Researcher: The target is a bacterial EthD family reductase: MIDVIMCIRRREDISPEEFHDYWRNTHGPLVRQHAPKLGIRRYVQHHANETGLEAIVQDSRGCNHEDFDGVAVISFDSLDDMAANGAQPEALAASDELLEDEKNFIDHQRSLIWFTDHHEIIA

The starting design is an antibody Fv, numbered sequentially along each chain: VH: EVQLLESGGGLVQPGGSLRLSCAASGFTFDDYQMNWVRQAPGKGLEWVSSISHSGTLTYYADSLKGRFTISRDNSKNTLYLQMNSLRAEDTAVYYCARASLKTLDIWGQGTLVTVSS VL: QSVLTQPPSASGTPGQRVTISCTGTSSNIGAFNAVSWYQQLPGTAPKLLIYGDKKRASGVPNRFSGSKSGTSASLAISGLRSEDFADYYCGTYDLSKSRQVFGGGTRLEIK

Backbone model:
Amino acid sequence: MIDVIMCIRRREDISPEEFHDYWRNTHGPLVRQHAPKLGIRRYVQHHANETGLEAIVQDSRGCNHEDFDGVAVISFDSLDDMAANGAQPEALAASDELLEDEKNFIDHQRSLIWFTDHHEIIA
Amino acid sequence: EVQLLESGGGLVQPGGSLRLSCAASGFTFDDYQMNWVRQAPGKGLEWVSSISHSGTLTYYADSLKGRFTISRDNSKNTLYLQMNSLRAEDTAVYYCARASLKTLDIWGQGTLVTVSS
Amino acid sequence: QSVLTQPPSASGTPGQRVTISCTGTSSNIGAFNAVSWYQQLPGTAPKLLIYGDKKRASGVPNRFSGSKSGTSASLAISGLRSEDFADYYCGTYDLSKSRQVFGGGTRLEIK
Repeated sequence: MIDVIMCIRRREDISPEEFHDYWRNTHGPLVRQHAPKLGIRRYVQHHANETGLEAIVQDSRGCNHEDFDGVAVISFDSLDDMAANGAQPEALAASDELLEDEKNFIDHQRSLIWFTDHHEIIA
Repeated sequence: EVQLLESGGGLVQPGGSLRLSCAASGFTFDDYQMNWVRQAPGKGLEWVSSISHSGTLTYYADSLKGRFTISRDNSKNTLYLQMNSLRAEDTAVYYCARASLKTLDIWGQGTLVTVSS
Repeated sequence: QSVLTQPPSASGTPGQRVTISCTGTSSNIGAFNAVSWYQQLPGTAPKLLIYGDKKRASGVPNRFSGSKSGTSASLAISGLRSEDFADYYCGTYDLSKSRQVFGGGTRLEIK
């Protein structure tokens, strides 16, 4: 199983409330509708919150204070399955629709995407 | 200030063609999906067509498919609607509308298209 | 004809509260938090009042409110004023049709 990780920063003209609501309640259903066409096995949205502990934990580990508005984790059976499914016409159309919808709330230039292998150390 | 300004309406005979334009200003045009919505005299709002941010995805009302073409030129901040084979039932005020978060948040004042012999 | 169902008219007297209903399906009103309400004053373009089911657009008085339950949405107007005479449209996005959909509109008459 391969996980695609997207660290998301919102558009500057979108409030945090608008971002979190749109992502969960409007973009989320679109991902759910298209998931079979794209071969998506799991889709998890991690919405940044404000606990008051962020700076303390960051400082204790010497991390910078850069943050994101959220993290999406999109899981596929394998890289080969993702590539094979994604090349089909209906998958290409679904991918284009999801990208265009992301432009409503995501600043892609300030966001990151990478591919990861999944290893459960504690289940 | 955010503005949309439609032009290109007028009187045309059945079977004729018109091209509507919508000039956008005061915002980053290619950050938004754009729409055409029409309203026949004394009637309600009817969605006509939409076009994605980049212009790669287009959608049309079923009754209009094949006769109308939506397009955009992001370098000119302009939305277009090419209307061919016009019919009397196409008589309406045509509105340009910006979409934000699936909401039509900014509307132009509209341009009247009259199809009559 | 219209995908969303609204009553064709509503009426009230100054100071009253009225509600306008909008009925849809699980593929539109029930699929998203994306119900919008538009006001169209006589001879003018539509103007956004409510978005995201219940959020007021900038400059809209708090006597306008939106709500949703299941596949039905409502616009409530309290403290009615003569300037509220207008046509009101609900709208949303339809997941199965991939498009904006509207109600047929409600003409609100004041006295």

How does it sit?

Modeller: All the structures and binding outcomes here are predictions, with no measurements behind them. The Fv covers a mostly helical, acidic surface. VH S52, H53, S54 and L57 gather around target E100. VH L101 and K102 rest against target Y22, with K102 also forming a salt bridge to target D101, while VH D31 and Y32 reach the target loop carrying R11 and D13. VL F32 and L95 lie along the target helix from T26 to Q33, and VL N33, Y51 and K55 make polar contacts with target E18 or D21.

Researcher: Should I prioritize VL L95F when choosing which binders to make?

Modeller: No, predicted binding falls sharply. This CDR-L3 leucine fits against target L30 and Q33. With phenylalanine the Fv cannot be placed reliably, so poor accommodation of the ring is only an inference.

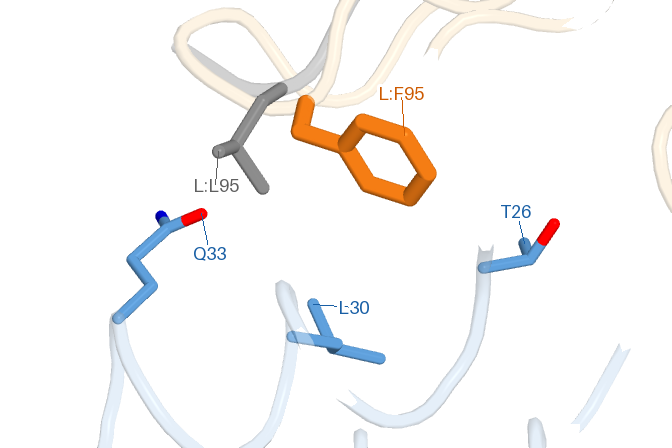
VL L95F near target T26, L30 and Q33, with the old side chain gray, the new one orange and target residues blue. In every panel, a dashed line is a polar contact in that particular model; the discussion ignores those that don't recur across predictions.

Researcher: Does VH H53M + VL S98K bind less or more avidly than the baseline?

Modeller: More avidly, as modelled, and it becomes the baseline. In CDR-H2, methionine keeps the backbone hydrogen bond to target E100, gives up histidine's side-chain bond, and lies against target K103 and N104. In CDR-L3, serine only grazes target E97, whereas lysine reaches it with a salt bridge. That suits an acidic surface, but other contacts shift too, and neither edit can take sole credit.

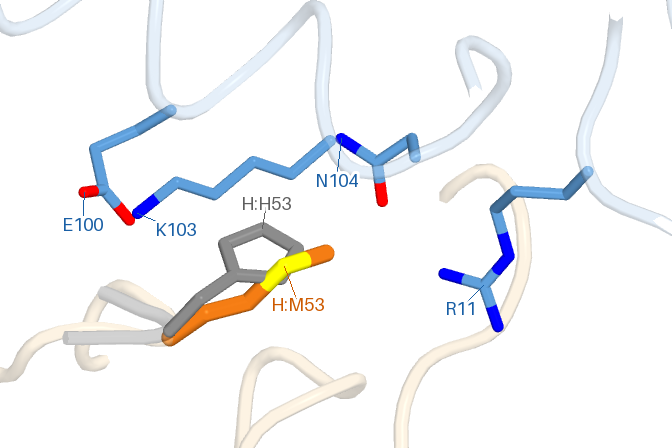
VH H53M beside target R11, E100, K103 and N104.

Researcher: Does VH S100R improve affinity?

Modeller: Yes, computed affinity improves, and the edit is carried forward. The CDR-H3 serine has no stable contact. Arginine hydrogen-bonds to the backbone of target D13 and forms a salt bridge with target E18, so its reach and charge probably both help.

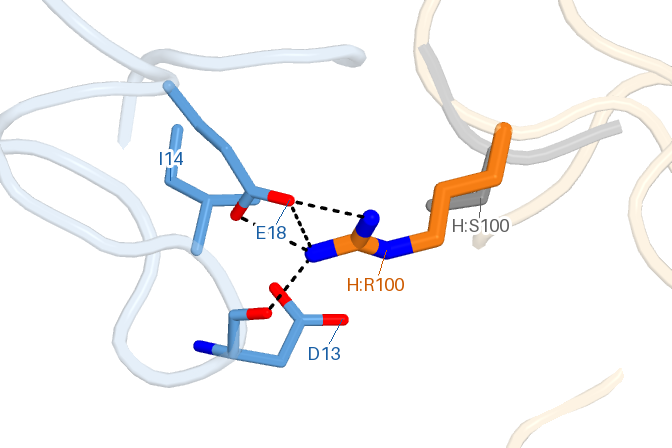
VH S100R with target D13, I14 and E18.

Researcher: Is binding worse or better with VL F32L?

Modeller: Neither; it is predicted to be about the same, and the baseline stays. The CDR-L1 phenylalanine covers target T26, P29 and L30, while leucine merely brushes target N25. The ring's packing apparently contributes less than its footprint suggests.

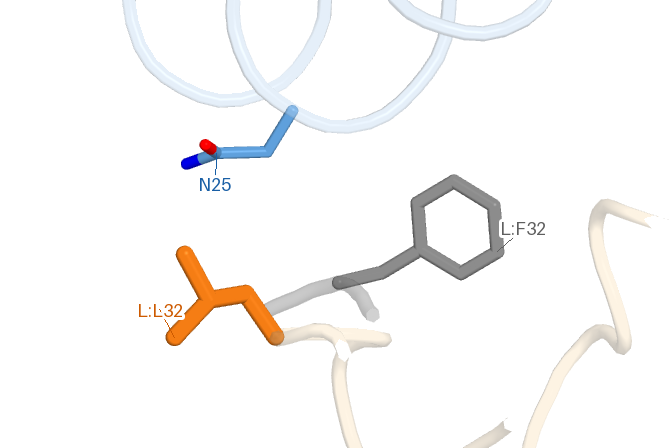
VL F32L near target N25, with the old binder laid onto the new pose.

Researcher: Is VH L101S a gain-of-affinity edit?

Modeller: No, it greatly reduces predicted affinity. This CDR-H3 leucine nestles against target E18 and Y22, and the serine variant has no dependable binding arrangement. A small polar side chain likely removes important nonpolar packing.

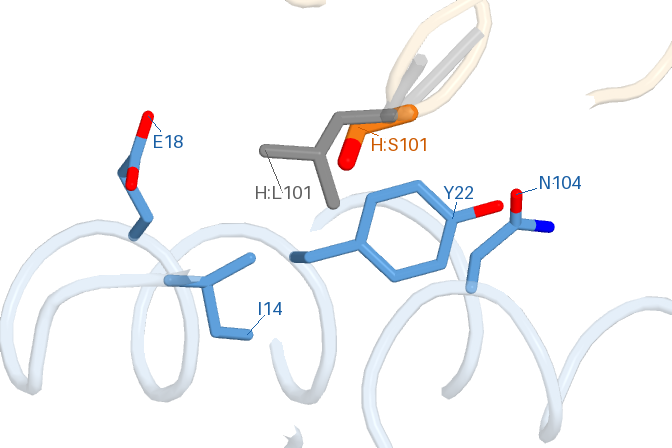
VH L101S among target I14, E18, Y22 and N104.

Researcher: Should I prioritize VL L95F on the present baseline?

Modeller: No, modelled binding falls here too. Phenylalanine trades leucine's contacts with target L30 and Q33 for target P29, and VL K55 leaves target E17. The rigid ring seems unable to settle where leucine does.

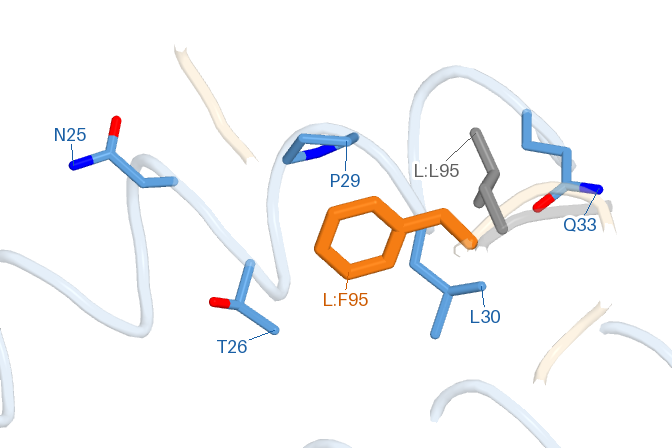
VL L95F with target N25, T26, P29, L30 and Q33.

Researcher: Does VH D31Q + VH S52K bind less or more avidly?

Modeller: Less avidly, by prediction. Position 31 in CDR-H1 still bonds to target R11 through its backbone, and position 52 in CDR-H2 still touches target E100, though the lysine gains no salt bridge. These contacts do not explain the loss.

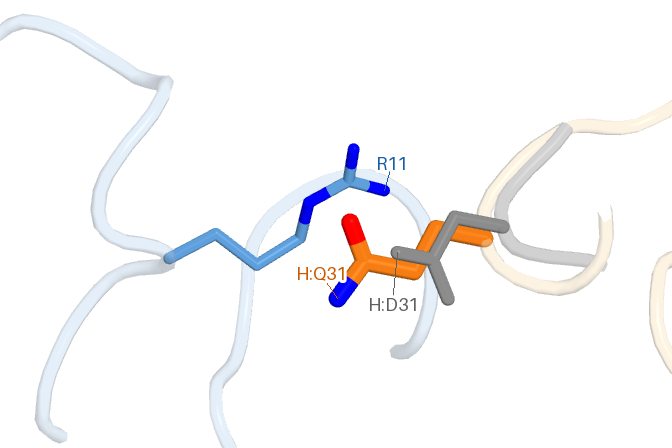
VH D31Q beside target R11.

Researcher: Does VH M53Y + VH R100L improve affinity?

Modeller: No, expected affinity drops. Tyrosine adds hydrogen bonding to target N104, and leucine settles against target R11 and N104. However, arginine's links to target D13 and E18 disappear, as does the bond from VH S54 to target E100. Given arginine's earlier benefit, its removal is a plausible cause, although tyrosine's effect is not isolated.

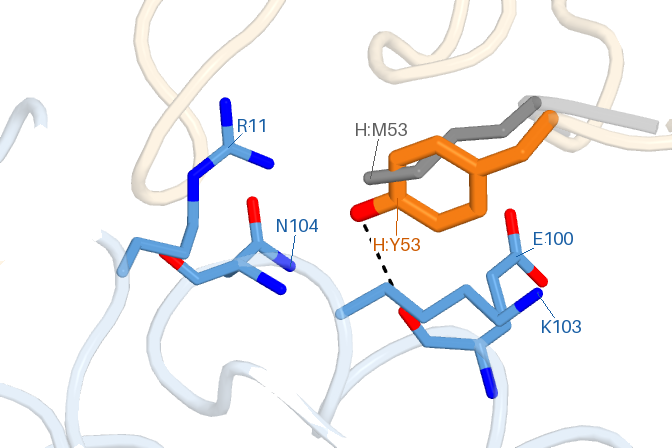
VH M53Y with target R11, E100, K103 and N104.

Researcher: Is binding worse or better with VH D31Y + VL A31W?

Modeller: Worse, as computed. Tyrosine keeps the backbone bond to target R11 and adds packing there. Tryptophan in CDR-L1, like alanine, only skims target N25, and VL Y51 loses its hydrogen bond to target E18. The added bulk may shift the fit, but either edit could be responsible.

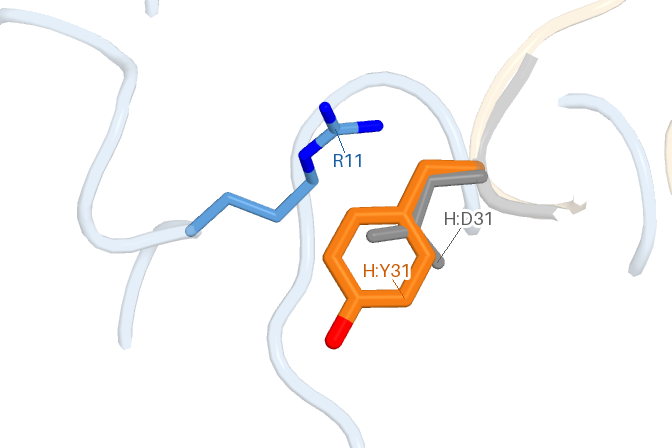
VH D31Y next to target R11.

Researcher: Does VH Y32L + VL A31N bring a gain in affinity?

Modeller: No, it reduces modelled affinity. The CDR-H1 tyrosine hydrogen-bonds to target D13, whereas leucine hardly reaches target R11. The VL asparagine remains marginal near target N25. The lost bond is visible, but this pair cannot show that it causes the decline.

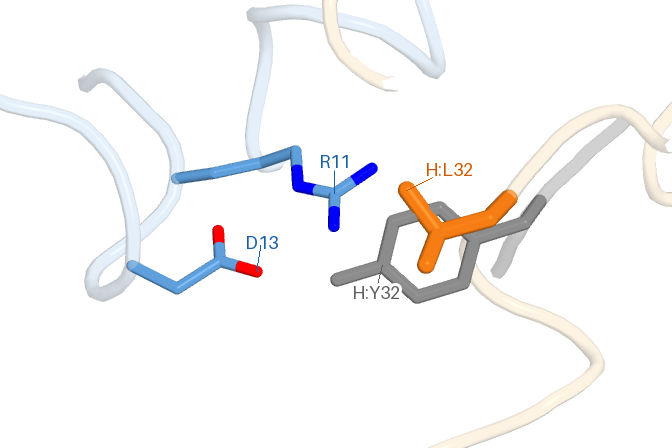
VH Y32L near target R11 and D13.

Researcher: Should I prioritize VH Y32F + VH T103S?

Modeller: Yes, predicted binding rises, and both edits join the baseline. Lacking the hydroxyl, phenylalanine also loses the bond to target D13, so that bond appears dispensable. Neither threonine nor serine at 103 in CDR-H3 holds a lasting contact, and VH S54 loses its bond to target E100. The contacts leave this gain unexplained.

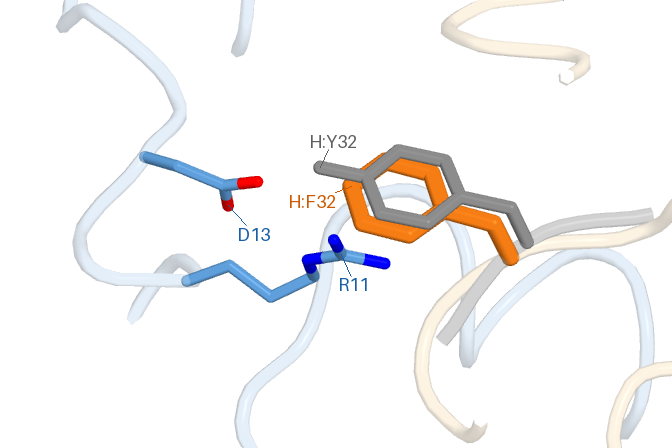
VH Y32F near target R11 and D13.

Researcher: Does VL N33A bind less or more avidly than that baseline?

Modeller: Less avidly, in the predictions. This CDR-L1 asparagine hydrogen-bonds to target D21 and sits against target N25, with a bond between their backbones. Alanine keeps none of this, and neighbouring VL F32 comes off the helix. Despite some added CDR-H2 contacts, the loss suggests that asparagine anchors its loop.

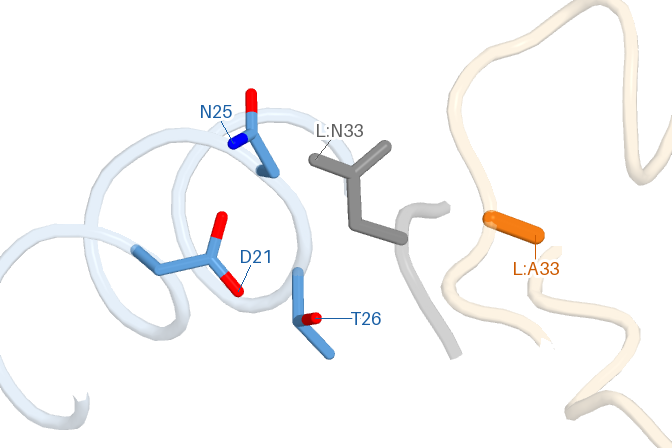
VL N33A with target D21, N25 and T26.

Researcher: Does VH S52I + VL F32W improve affinity?

Modeller: No, computed affinity drops steeply. Isoleucine touches target E100 as serine does, while tryptophan abandons target T26, P29 and L30 and only grazes N25. Leucine loses the same packing without evident cost, so excess bulk at one or both positions is a likelier explanation.

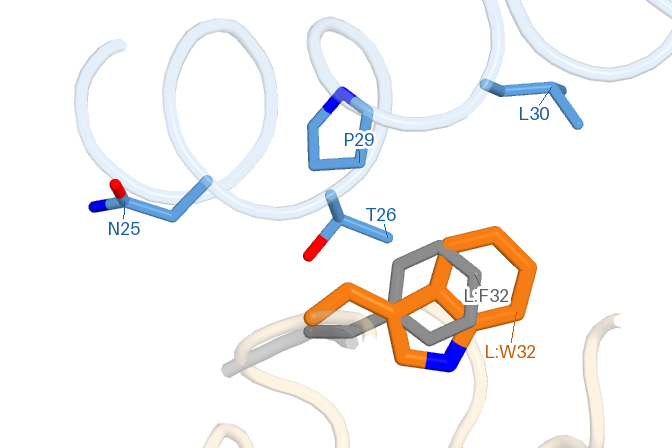
VL F32W beside target N25, T26, P29 and L30.

Researcher: Is binding worse or better with VL L95Q + VL K98N?

Modeller: Neither; modelled binding is about level, so the baseline stands. Glutamine keeps leucine's contact with target Q33 and adds hydrogen bonds to it and to the backbone of target P29. Asparagine gives up lysine's salt bridge to target E97. A gain and a loss may be cancelling.

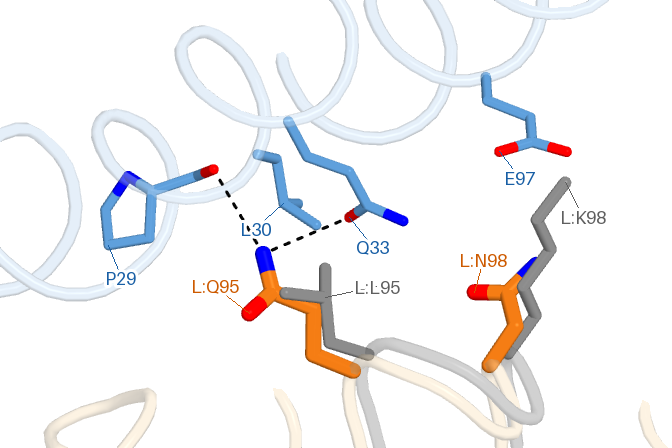
VL L95Q + VL K98N with target P29, L30, Q33 and E97.

Researcher: Is VH D31P + VL N33E a gain-of-affinity variant?

Modeller: No, predicted affinity is far lower. Proline preserves the backbone bond to target R11, but glutamate loses asparagine's hold on target D21 and N25, and VL F32 and L95 lose packing along the helix. Repulsion from target D21 is plausible, though proline may also strain CDR-H1.

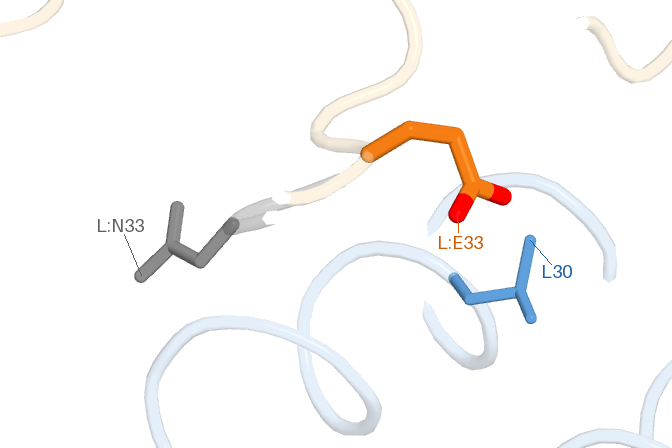
VL N33E with target L30, the old binder laid onto the new pose.

Researcher: Which design is best overall?

Modeller: The one carrying VH Y32F + VH H53M + VH S100R + VH T103S + VL S98K. It is predicted to bind far better than the start, with a confidently modelled interface: VH: EVQLLESGGGLVQPGGSLRLSCAASGFTFDDFQMNWVRQAPGKGLEWVSSISMSGTLTYYADSLKGRFTISRDNSKNTLYLQMNSLRAEDTAVYYCARARLKSLDIWGQGTLVTVSS VL: QSVLTQPPSASGTPGQRVTISCTGTSSNIGAFNAVSWYQQLPGTAPKLLIYGDKKRASGVPNRFSGSKSGTSASLAISGLRSEDFADYYCGTYDLSKKRQVFGGGTRLEIK

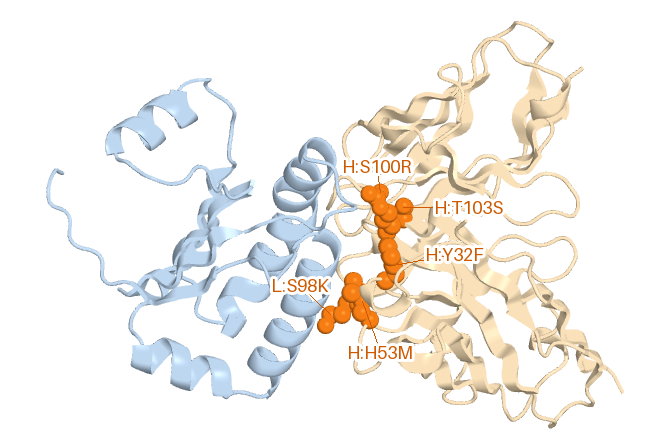
The whole final complex, with the target pale blue, the binder pale orange and side chains that differ from the start as orange spheres.

Researcher: What does this target want from a binder?

Modeller: The predictions favor positive side chains placed to reach its carboxylates: VH R100 at target E18, VH K102 at target D101, VL K98 at target E97 and VL K55 at target D21. Only R100 has its benefit isolated. They also favor leucine at VH 101, against target I14, E18 and Y22, and a neutral hydrogen-bonding asparagine at VL 33, facing target D21 and N25.

Methionine at VH 53 and phenylalanine at VH 32 are favored as parts of paired edits. VL 95 suits leucine near target Q33, or perhaps glutamine, and VL 32 accepts phenylalanine or leucine.

The predictions argue against serine at VH 101, alanine or glutamate at VL 33, and phenylalanine at VL 95. Pairs that enlarge VH 52, VL 31 or VL 32, or replace VH D31, also fare worse, so those are poor places to add bulk.